# Designing a minibinder against Mini-ribonuclease 3

The target, Mini-ribonuclease 3 from Eubacteriales: MELVQMKPLALAFVGDCVYELYIRNYLITERFRDVNELHRKSVFFVKAKAQSYILHELEAELQEEERNIVRRGRNAHPHTVPKNADVADYRLATAYETLIGYLYLAGDRERLAYILERSVAIGSLRNE

The starting binder, 71 residues long: SRYFDFKEDPEAVKFALAFHAKQKKLAEESQKNGGSFKKYLDKFYPEYPQFVKDFKEKFGEEIFRKLFFIN

Modelled complex:
Amino acid sequence: MELVQMKPLALAFVGDCVYELYIRNYLITERFRDVNELHRKSVFFVKAKAQSYILHELEAELQEEERNIVRRGRNAHPHTVPKNADVADYRLATAYETLIGYLYLAGDRERLAYILERSVAIGSLRNE
Amino acid sequence: SRYFDFKEDPEAVKFALAFHAKQKKLAEESQKNGGSFKKYLDKFYPEYPQFVKDFKEKFGEEIFRKLFFIN
């Protein structure tokens, strides 16, 4: 299956699931007090504004093929956009999910893990 | 849906969105019940190929390519 021929929004479809799974399981390993705190922290990392910020900070670390995937994701036109969403944030969040979906389907577990670990480090600094 | 054009094949899009919703719910439930990322990632890796297989069996290769691929 040629991943570069997949629609960016189809890659984002996969990436959204992978990223949410990663974040929720990552936060379980932290020393949080209760389930509600874990949920609030998970939502913080997965919302469009957080994903937008993370992608912006990640761009310098991306390989050329990954930058091309991100560009295609940014240029994709979501079929719907939440009416209260910042469109620029939503487009960057979609591009981030496109990148994650691409790395997952490519089967590059080491690169996927690295990008996800960097994403959490970057997203944690945004909380400041 | 933001991912798919519903007009291309409404039933096929509904099928894909049901998989997506199931995976999102499983991620939330895994957090509530405890678990490790490696364990759930290993479980998720075979579920996507299985979804693709099930999708193609129900709707055919041509519909799958139309929804998921540029060409």

The site is largely helical. The binder's first helix lies along target F13, D16, C17, E20, L21 and R24, and its second reaches target V18, Y104 and R109. Its N-terminal loop pairs with the backbone of target H79, and its C-terminal end with that of target Q5 and K7.

All structures and binding effects here are model predictions, so experiments might show something different. Each variant is made from the best design so far, called the parent, and compared with it.

1. Binder E8 grazes target K7, Q31 hydrogen-bonds to target R24 and S42, and F44 rests against target C17, V18 and Y104. Should E8L/Q31M/F44L worry us or encourage us? Binding is predicted to worsen, so the parent stays. M31 makes no hydrogen bonds, and the smaller L44 reaches only target Y104. Either loss could be responsible.

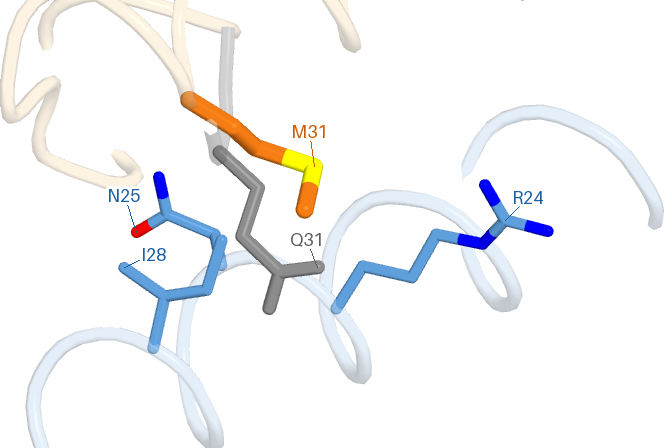
Q31M near target R24, N25 and I28, with the old binder laid onto the new pose; the old side chain is gray, the new one orange and target residues blue. Throughout, dashed lines are the polar contacts of just the one model drawn; the text follows the consensus of the predictions, so the two can differ.

2. Binder K7 has no steady contact, E28 lies against target R24 near the like-charged E20, and I70 pairs with the backbone of target Q5. Is K7S/E28K/I70V a gain, a loss or a wash? A predicted gain, and it becomes the parent. V70 keeps the pairing, while binder F37 and L41 pick up target L116 and Y104, respectively. Relieving repulsion with target E20 may help, though K28 now faces a like charge in target R24, and no mutation is tested alone.

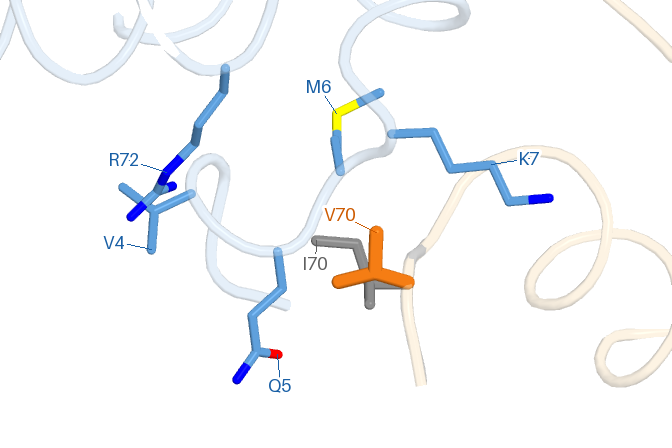
I70V beside target Q5, M6 and K7.

3. Binder F44 covers target C17, V18 and Y104. Would ordering F44N give us a better binder? No, the prediction is a far worse one, and the model cannot place it reliably. A small polar amide probably cannot replace a ring on this hydrophobic patch.

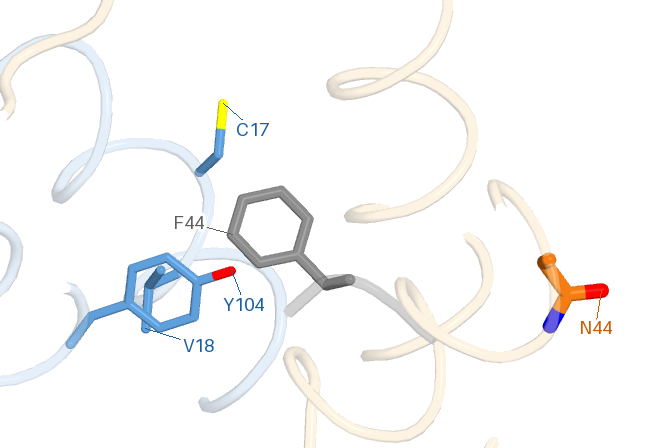
F44N laid onto the parent's pose, with target C17, V18 and Y104.

4. Binder Y3 touches target A12 and F13 and hydrogen-bonds to D16, Q31 bonds to target R24, and F44 covers its hydrophobic patch. Does Y3N/Q31E/F44H do anything to binding? Yes, predicted binding weakens greatly, and no trustworthy pose emerges. Another polar replacement for F44 is a plausible cause, but the other mutations may contribute.

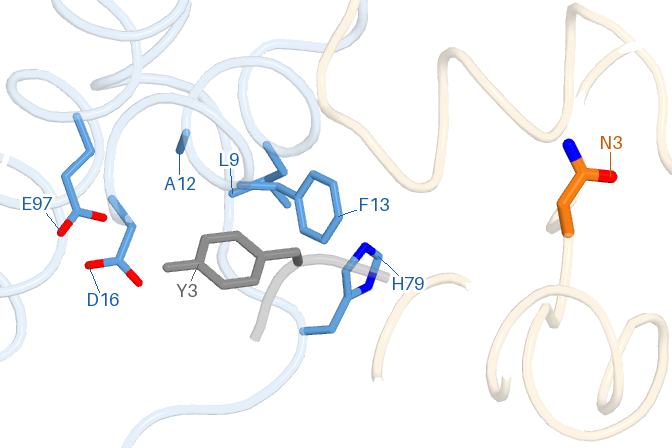
Y3N laid onto the parent's pose, near target A12, F13 and D16.

5. Binder Q31 contacts target R24, I28 and L38, and R65 leans on target M1. Might Q31F/R65M bind more poorly? No, binding is expected to be similar, and the parent is kept. F31 meets target I28, V35 and L38, while M65 still touches target M1. Nonpolar packing may offset the hydrogen bonds lost at binder positions 30 and 31.

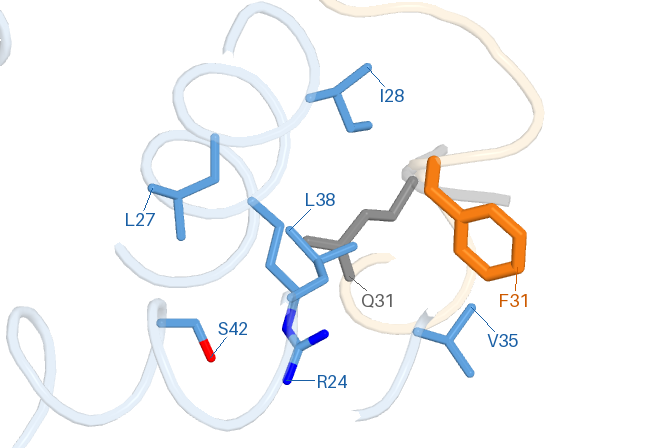
Q31F among target R24, I28, V35 and L38.

6. Binder Q31 hydrogen-bonds to target R24, and L41 touches target Y104. If Q31M/L41Y were made, would binding suffer? Yes, the model says it would. M31 keeps only target I28 and L38, while Y41 spreads over target Y104, R109 and L112. Binder F37 and Y45 each lose some packing, so the bulky tyrosine may disturb its neighbors.

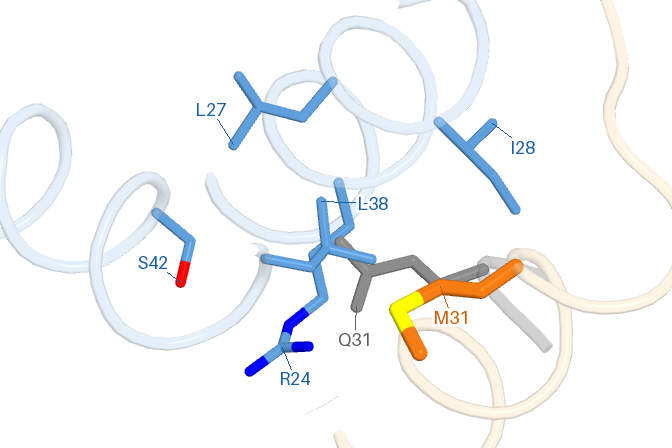
Q31M near target R24, I28 and L38.

7. Binder S30 hydrogen-bonds to target N25, and F69 lies on target M1, Q5 and M6. Is S30V/F69L cause for hope or concern? Concern, as predicted binding falls. V30 touches target R24 instead, L69 trades target M1 for E2, and binder Y3 and Q31 lose hydrogen bonds. Valine lacks serine's hydroxyl and may nudge the helix, though its effect cannot be separated from that of F69L.

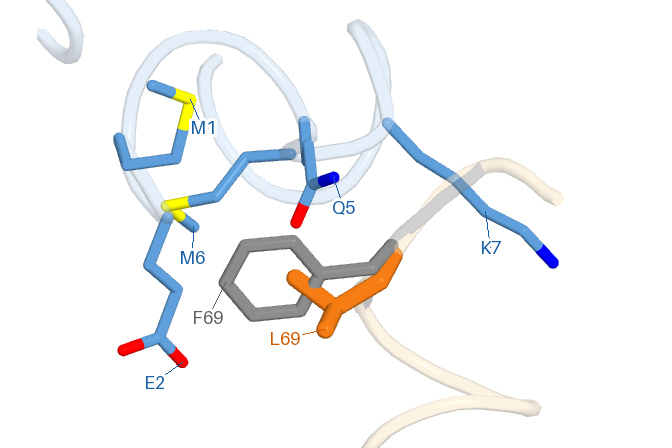
F69L beside target M1, E2, Q5 and M6.

8. Binder P49 and E57, in the second helix, make no lasting contact with the target. A quick check on P49K/E57K: gain, loss or wash? A computed gain, and this is the new parent. Neither lysine holds a contact, though binder L41 adds target V18 and R109 while F44 and Y45 shed some interactions. The contacts do not clearly explain the result; removing proline may let the helix settle better.

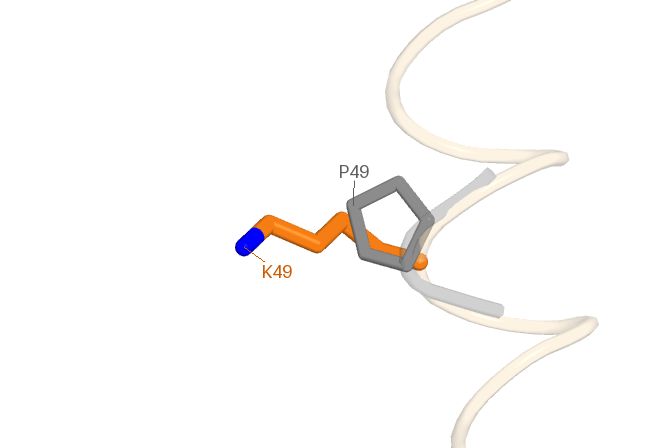
P49K, with no target residue close enough to draw.

9. Binder Y40 rests on target L21. Would Y40E give us a better binder than we have now? Yes, a better one is predicted, and it is carried forward. E40 still touches target L21, binder K28 now lies against target E20, and binder Q31 lets go of target R24. The ring seems unnecessary, and glutamate may allow a small shift that suits the nearby charges.

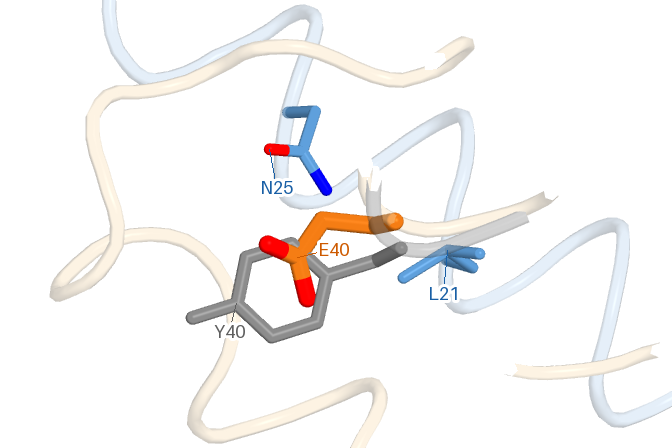
Y40E next to target L21 and N25.

10. Binder R2 bonds through its backbone to target H79 and T80, and through its side chain to target Y90, T94 and E97. Binder F69 touches target M1, Q5 and M6. Does R2K/F69M change binding at all? Not really, it is modelled as neutral, so the parent stays. K2 keeps the backbone bonds and the salt bridge to target E97, and M69 still covers target Q5 and M6. Both appear to be adequate substitutes.

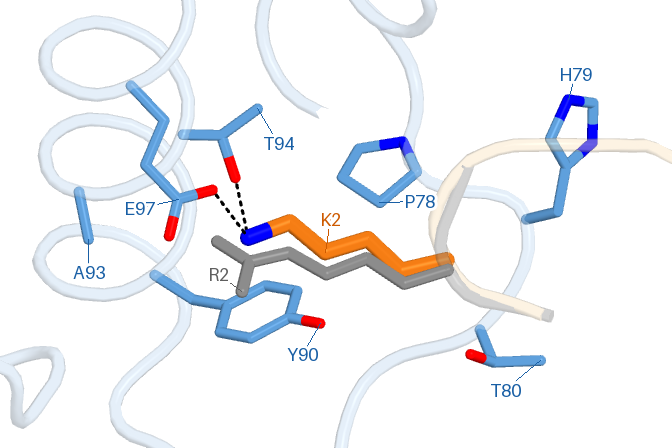
R2K among target H79, T80, Y90, T94 and E97.

11. Binder L67 only brushes target K7. Might L67Y be expected to bind less well? No, predicted binding is similar, and the mutation is not kept. Y67 merely skims target K7 and A10, so this side chain probably contributes little to the interface.

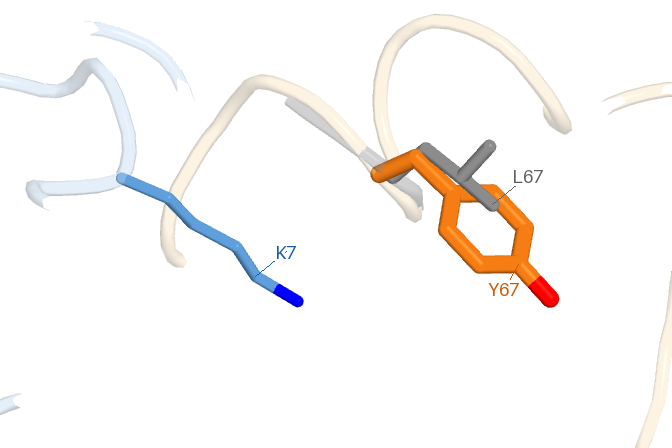
L67Y near target K7.

12. Binder F68 sits against target A10 and F13, and the backbones of F68 and V70 pair with target K7 and Q5. Would binding suffer with F68Y/V70I? Yes, it is predicted to. Both pairings survive and I70 packs more widely, but binder F19 loses target F13. The added hydroxyl may unsettle this nonpolar cluster.

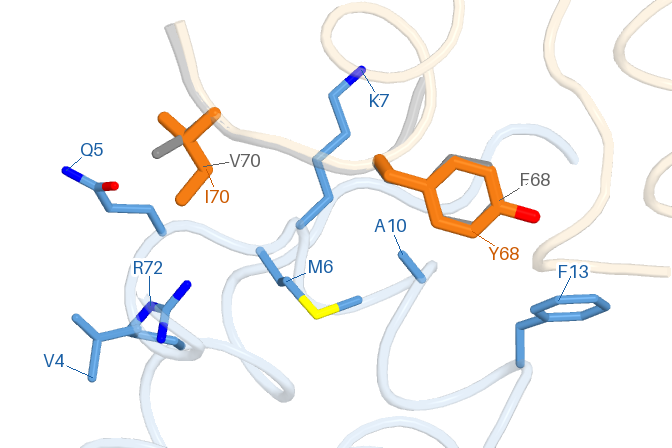
F68Y/V70I with target Q5, M6, K7, A10 and F13.

13. Binder H20 touches target F13 and C17 and hydrogen-bonds to D16. Binder F37 and L41 share target V18 and L21, and reach target Y22 and Y104, respectively. Should we welcome H20N/F37T/L41Q or be wary? Be wary: computed binding is far worse, with no dependable pose. Putting polar groups on a hydrophobic surface is a likely cause, though losing H20 may matter too.

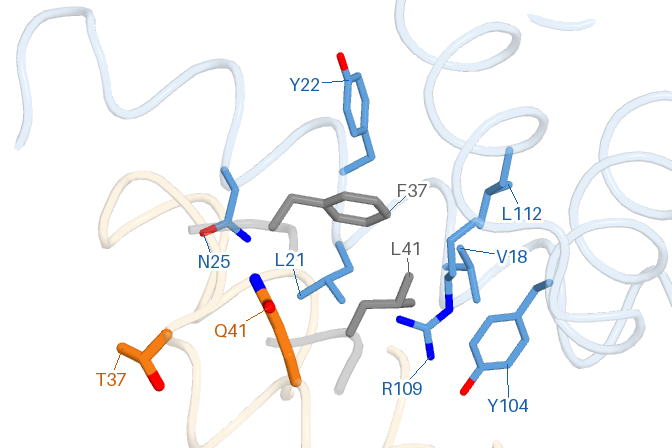
L41Q and F37T laid onto the parent's pose, near target V18, L21, Y22 and Y104.

14. Binder F51 grazes target F13, while F68 presses on target A10 and F13. Does F51M/F68Y come out ahead, behind or even? Behind, in the prediction. M51 has no stable contact, and binder Y68 and F19 both lose target F13, although binder L17 gains it. Both F68Y variants thus cost F19 its contact, which casts suspicion on the hydroxyl without isolating it.

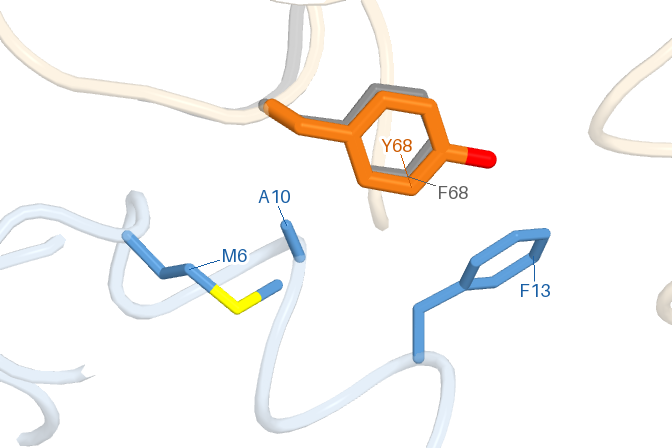
F68Y beside target M6, A10 and F13.

15. Binder R2 forms a salt bridge with target E97 and hydrogen bonds with target H79, T80, Y90 and T94. Would ordering R2P give a better binder? No, the model predicts an equivalent one, and the parent stands. P2 retains only the backbone bond to target H79 and packing against Y90, suggesting that the charge is dispensable.

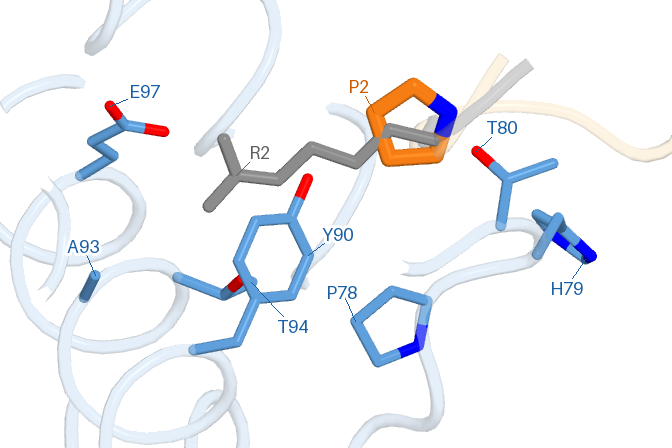
R2P among target H79, T80, Y90 and E97.

16. Binder K24 forms salt bridges with target D16 and E20, and Y45 lies against target Y104. Does K24H/Y45F do anything to binding? Yes, it sharply weakens predicted binding. F45 keeps tyrosine's contacts, whereas H24 hydrogen-bonds to target D16 but makes neither salt bridge. Binder Y3 also loses its bond to target D16. The shorter, mostly neutral histidine is the likelier cause on this acidic patch.

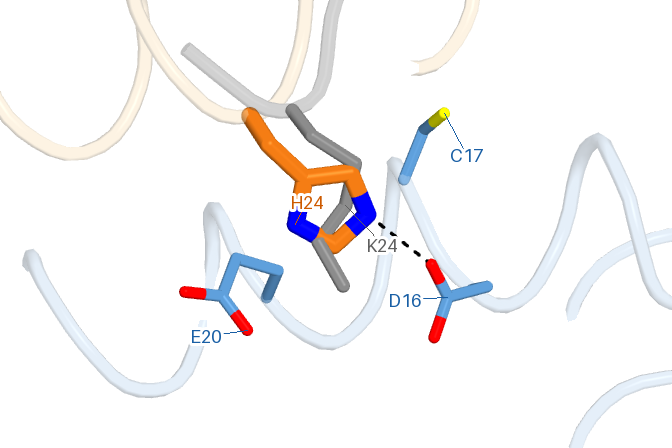
K24H facing target D16, C17 and E20.

17. Binder Y3 contacts target A12, F13 and D16, and F51 lightly touches target F13. Might Y3M/F51V bind more poorly? Yes, much poorer binding is expected. M3 lies on target L9, A10 and F13 without bonding to D16, V51 holds no contact, and binder R2 loses some hydrogen bonds. Nonpolar packing alone may not replace tyrosine, and the smaller valine could also loosen the binder's core.

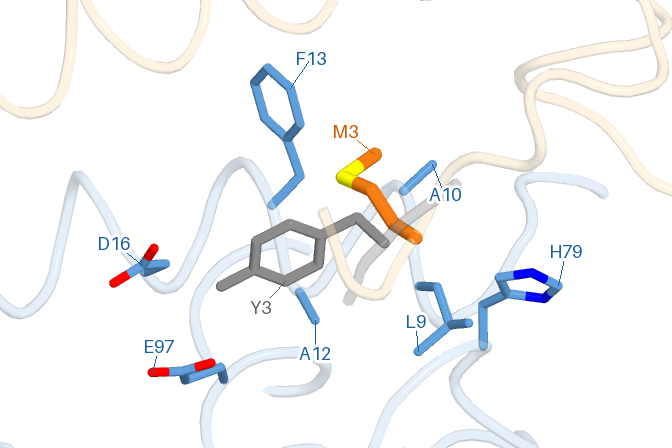
Y3M near target L9, A10, F13 and D16.

18. Binder F69 lies over target M1, Q5 and M6. If F69Y were made, would binding suffer? No, it is predicted to hold steady, and the parent remains. Y69 touches the same residues, so this edge of the site seems to have room for a hydroxyl.

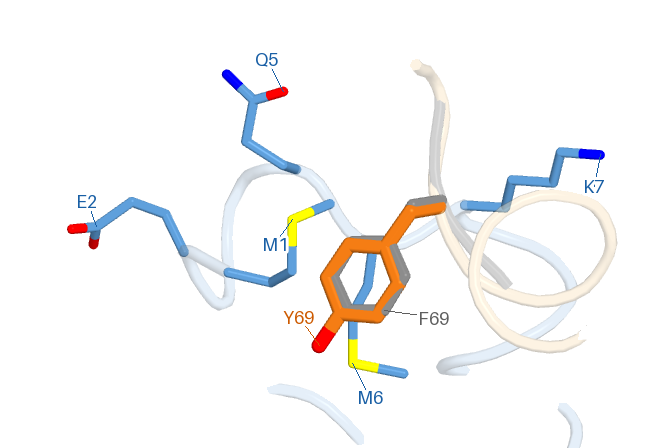
F69Y beside target M1, Q5 and M6.

19. Binder Y3 sets its ring on target A12 and F13 and hydrogen-bonds to D16. Is Y3E good news or bad? Bad, since binding is predicted to worsen. E3 only brushes target T80 and Y90, and binder R2 loses its backbone bonds to target H79 and T80. Losing the ring and placing an acid near target D16 probably dislodges the loop.

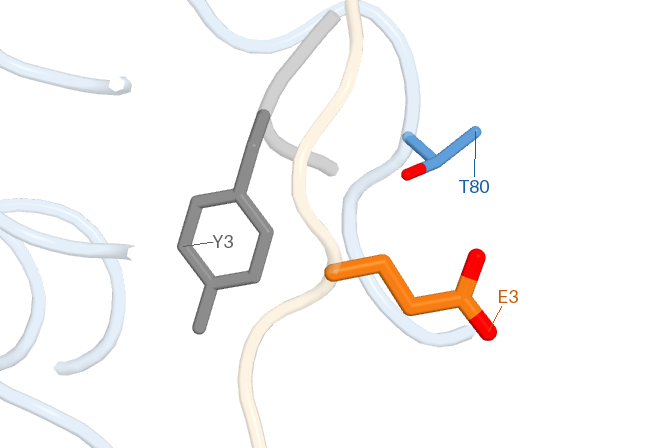
Y3E near target T80, with the old binder laid onto the new pose.

The best design is variant 9, which carries K7S/E28K/Y40E/P49K/E57K/I70V and is predicted to bind far better than the start, with a confidently modelled interface.

Its sequence: SRYFDFSEDPEAVKFALAFHAKQKKLAKESQKNGGSFKKELDKFYPEYKQFVKDFKKKFGEEIFRKLFFVN

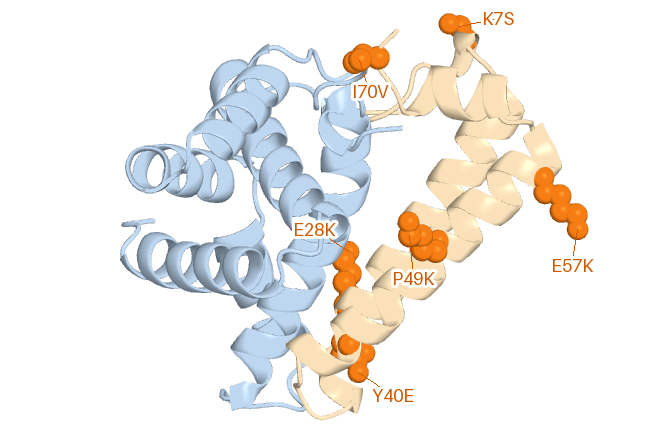
The final complex, with the target pale blue, the binder pale orange and side chains that differ from the start as orange spheres.

The predictions favor a binder that covers the target's hydrophobic surfaces and complements the acids beside them. Binder F44 has direct support as a large nonpolar residue near target C17, with F37 and L41 probably extending that cover over target V18 and L21. Position 3 favors tyrosine, which both packs against target F13 and bonds to D16. Combined mutations also point to phenylalanine at 68 beside target F13, and a long, positive side chain at 24 facing target D16 and E20. The best design keeps its backbone pairing with target H79, Q5 and K7.

Binder positions 2, 67 and 69 are more forgiving. Predicted gains come with glutamate at 40 and with grouped mutations that include lysine at 28 and removal of proline at 49, so residues outside the main contacts deserve attention. The predictions argue against polar replacements at 44, and probably at 37 and 41, as well as against losing the tyrosine at 3, neutralizing 24 or adding a hydroxyl at 68.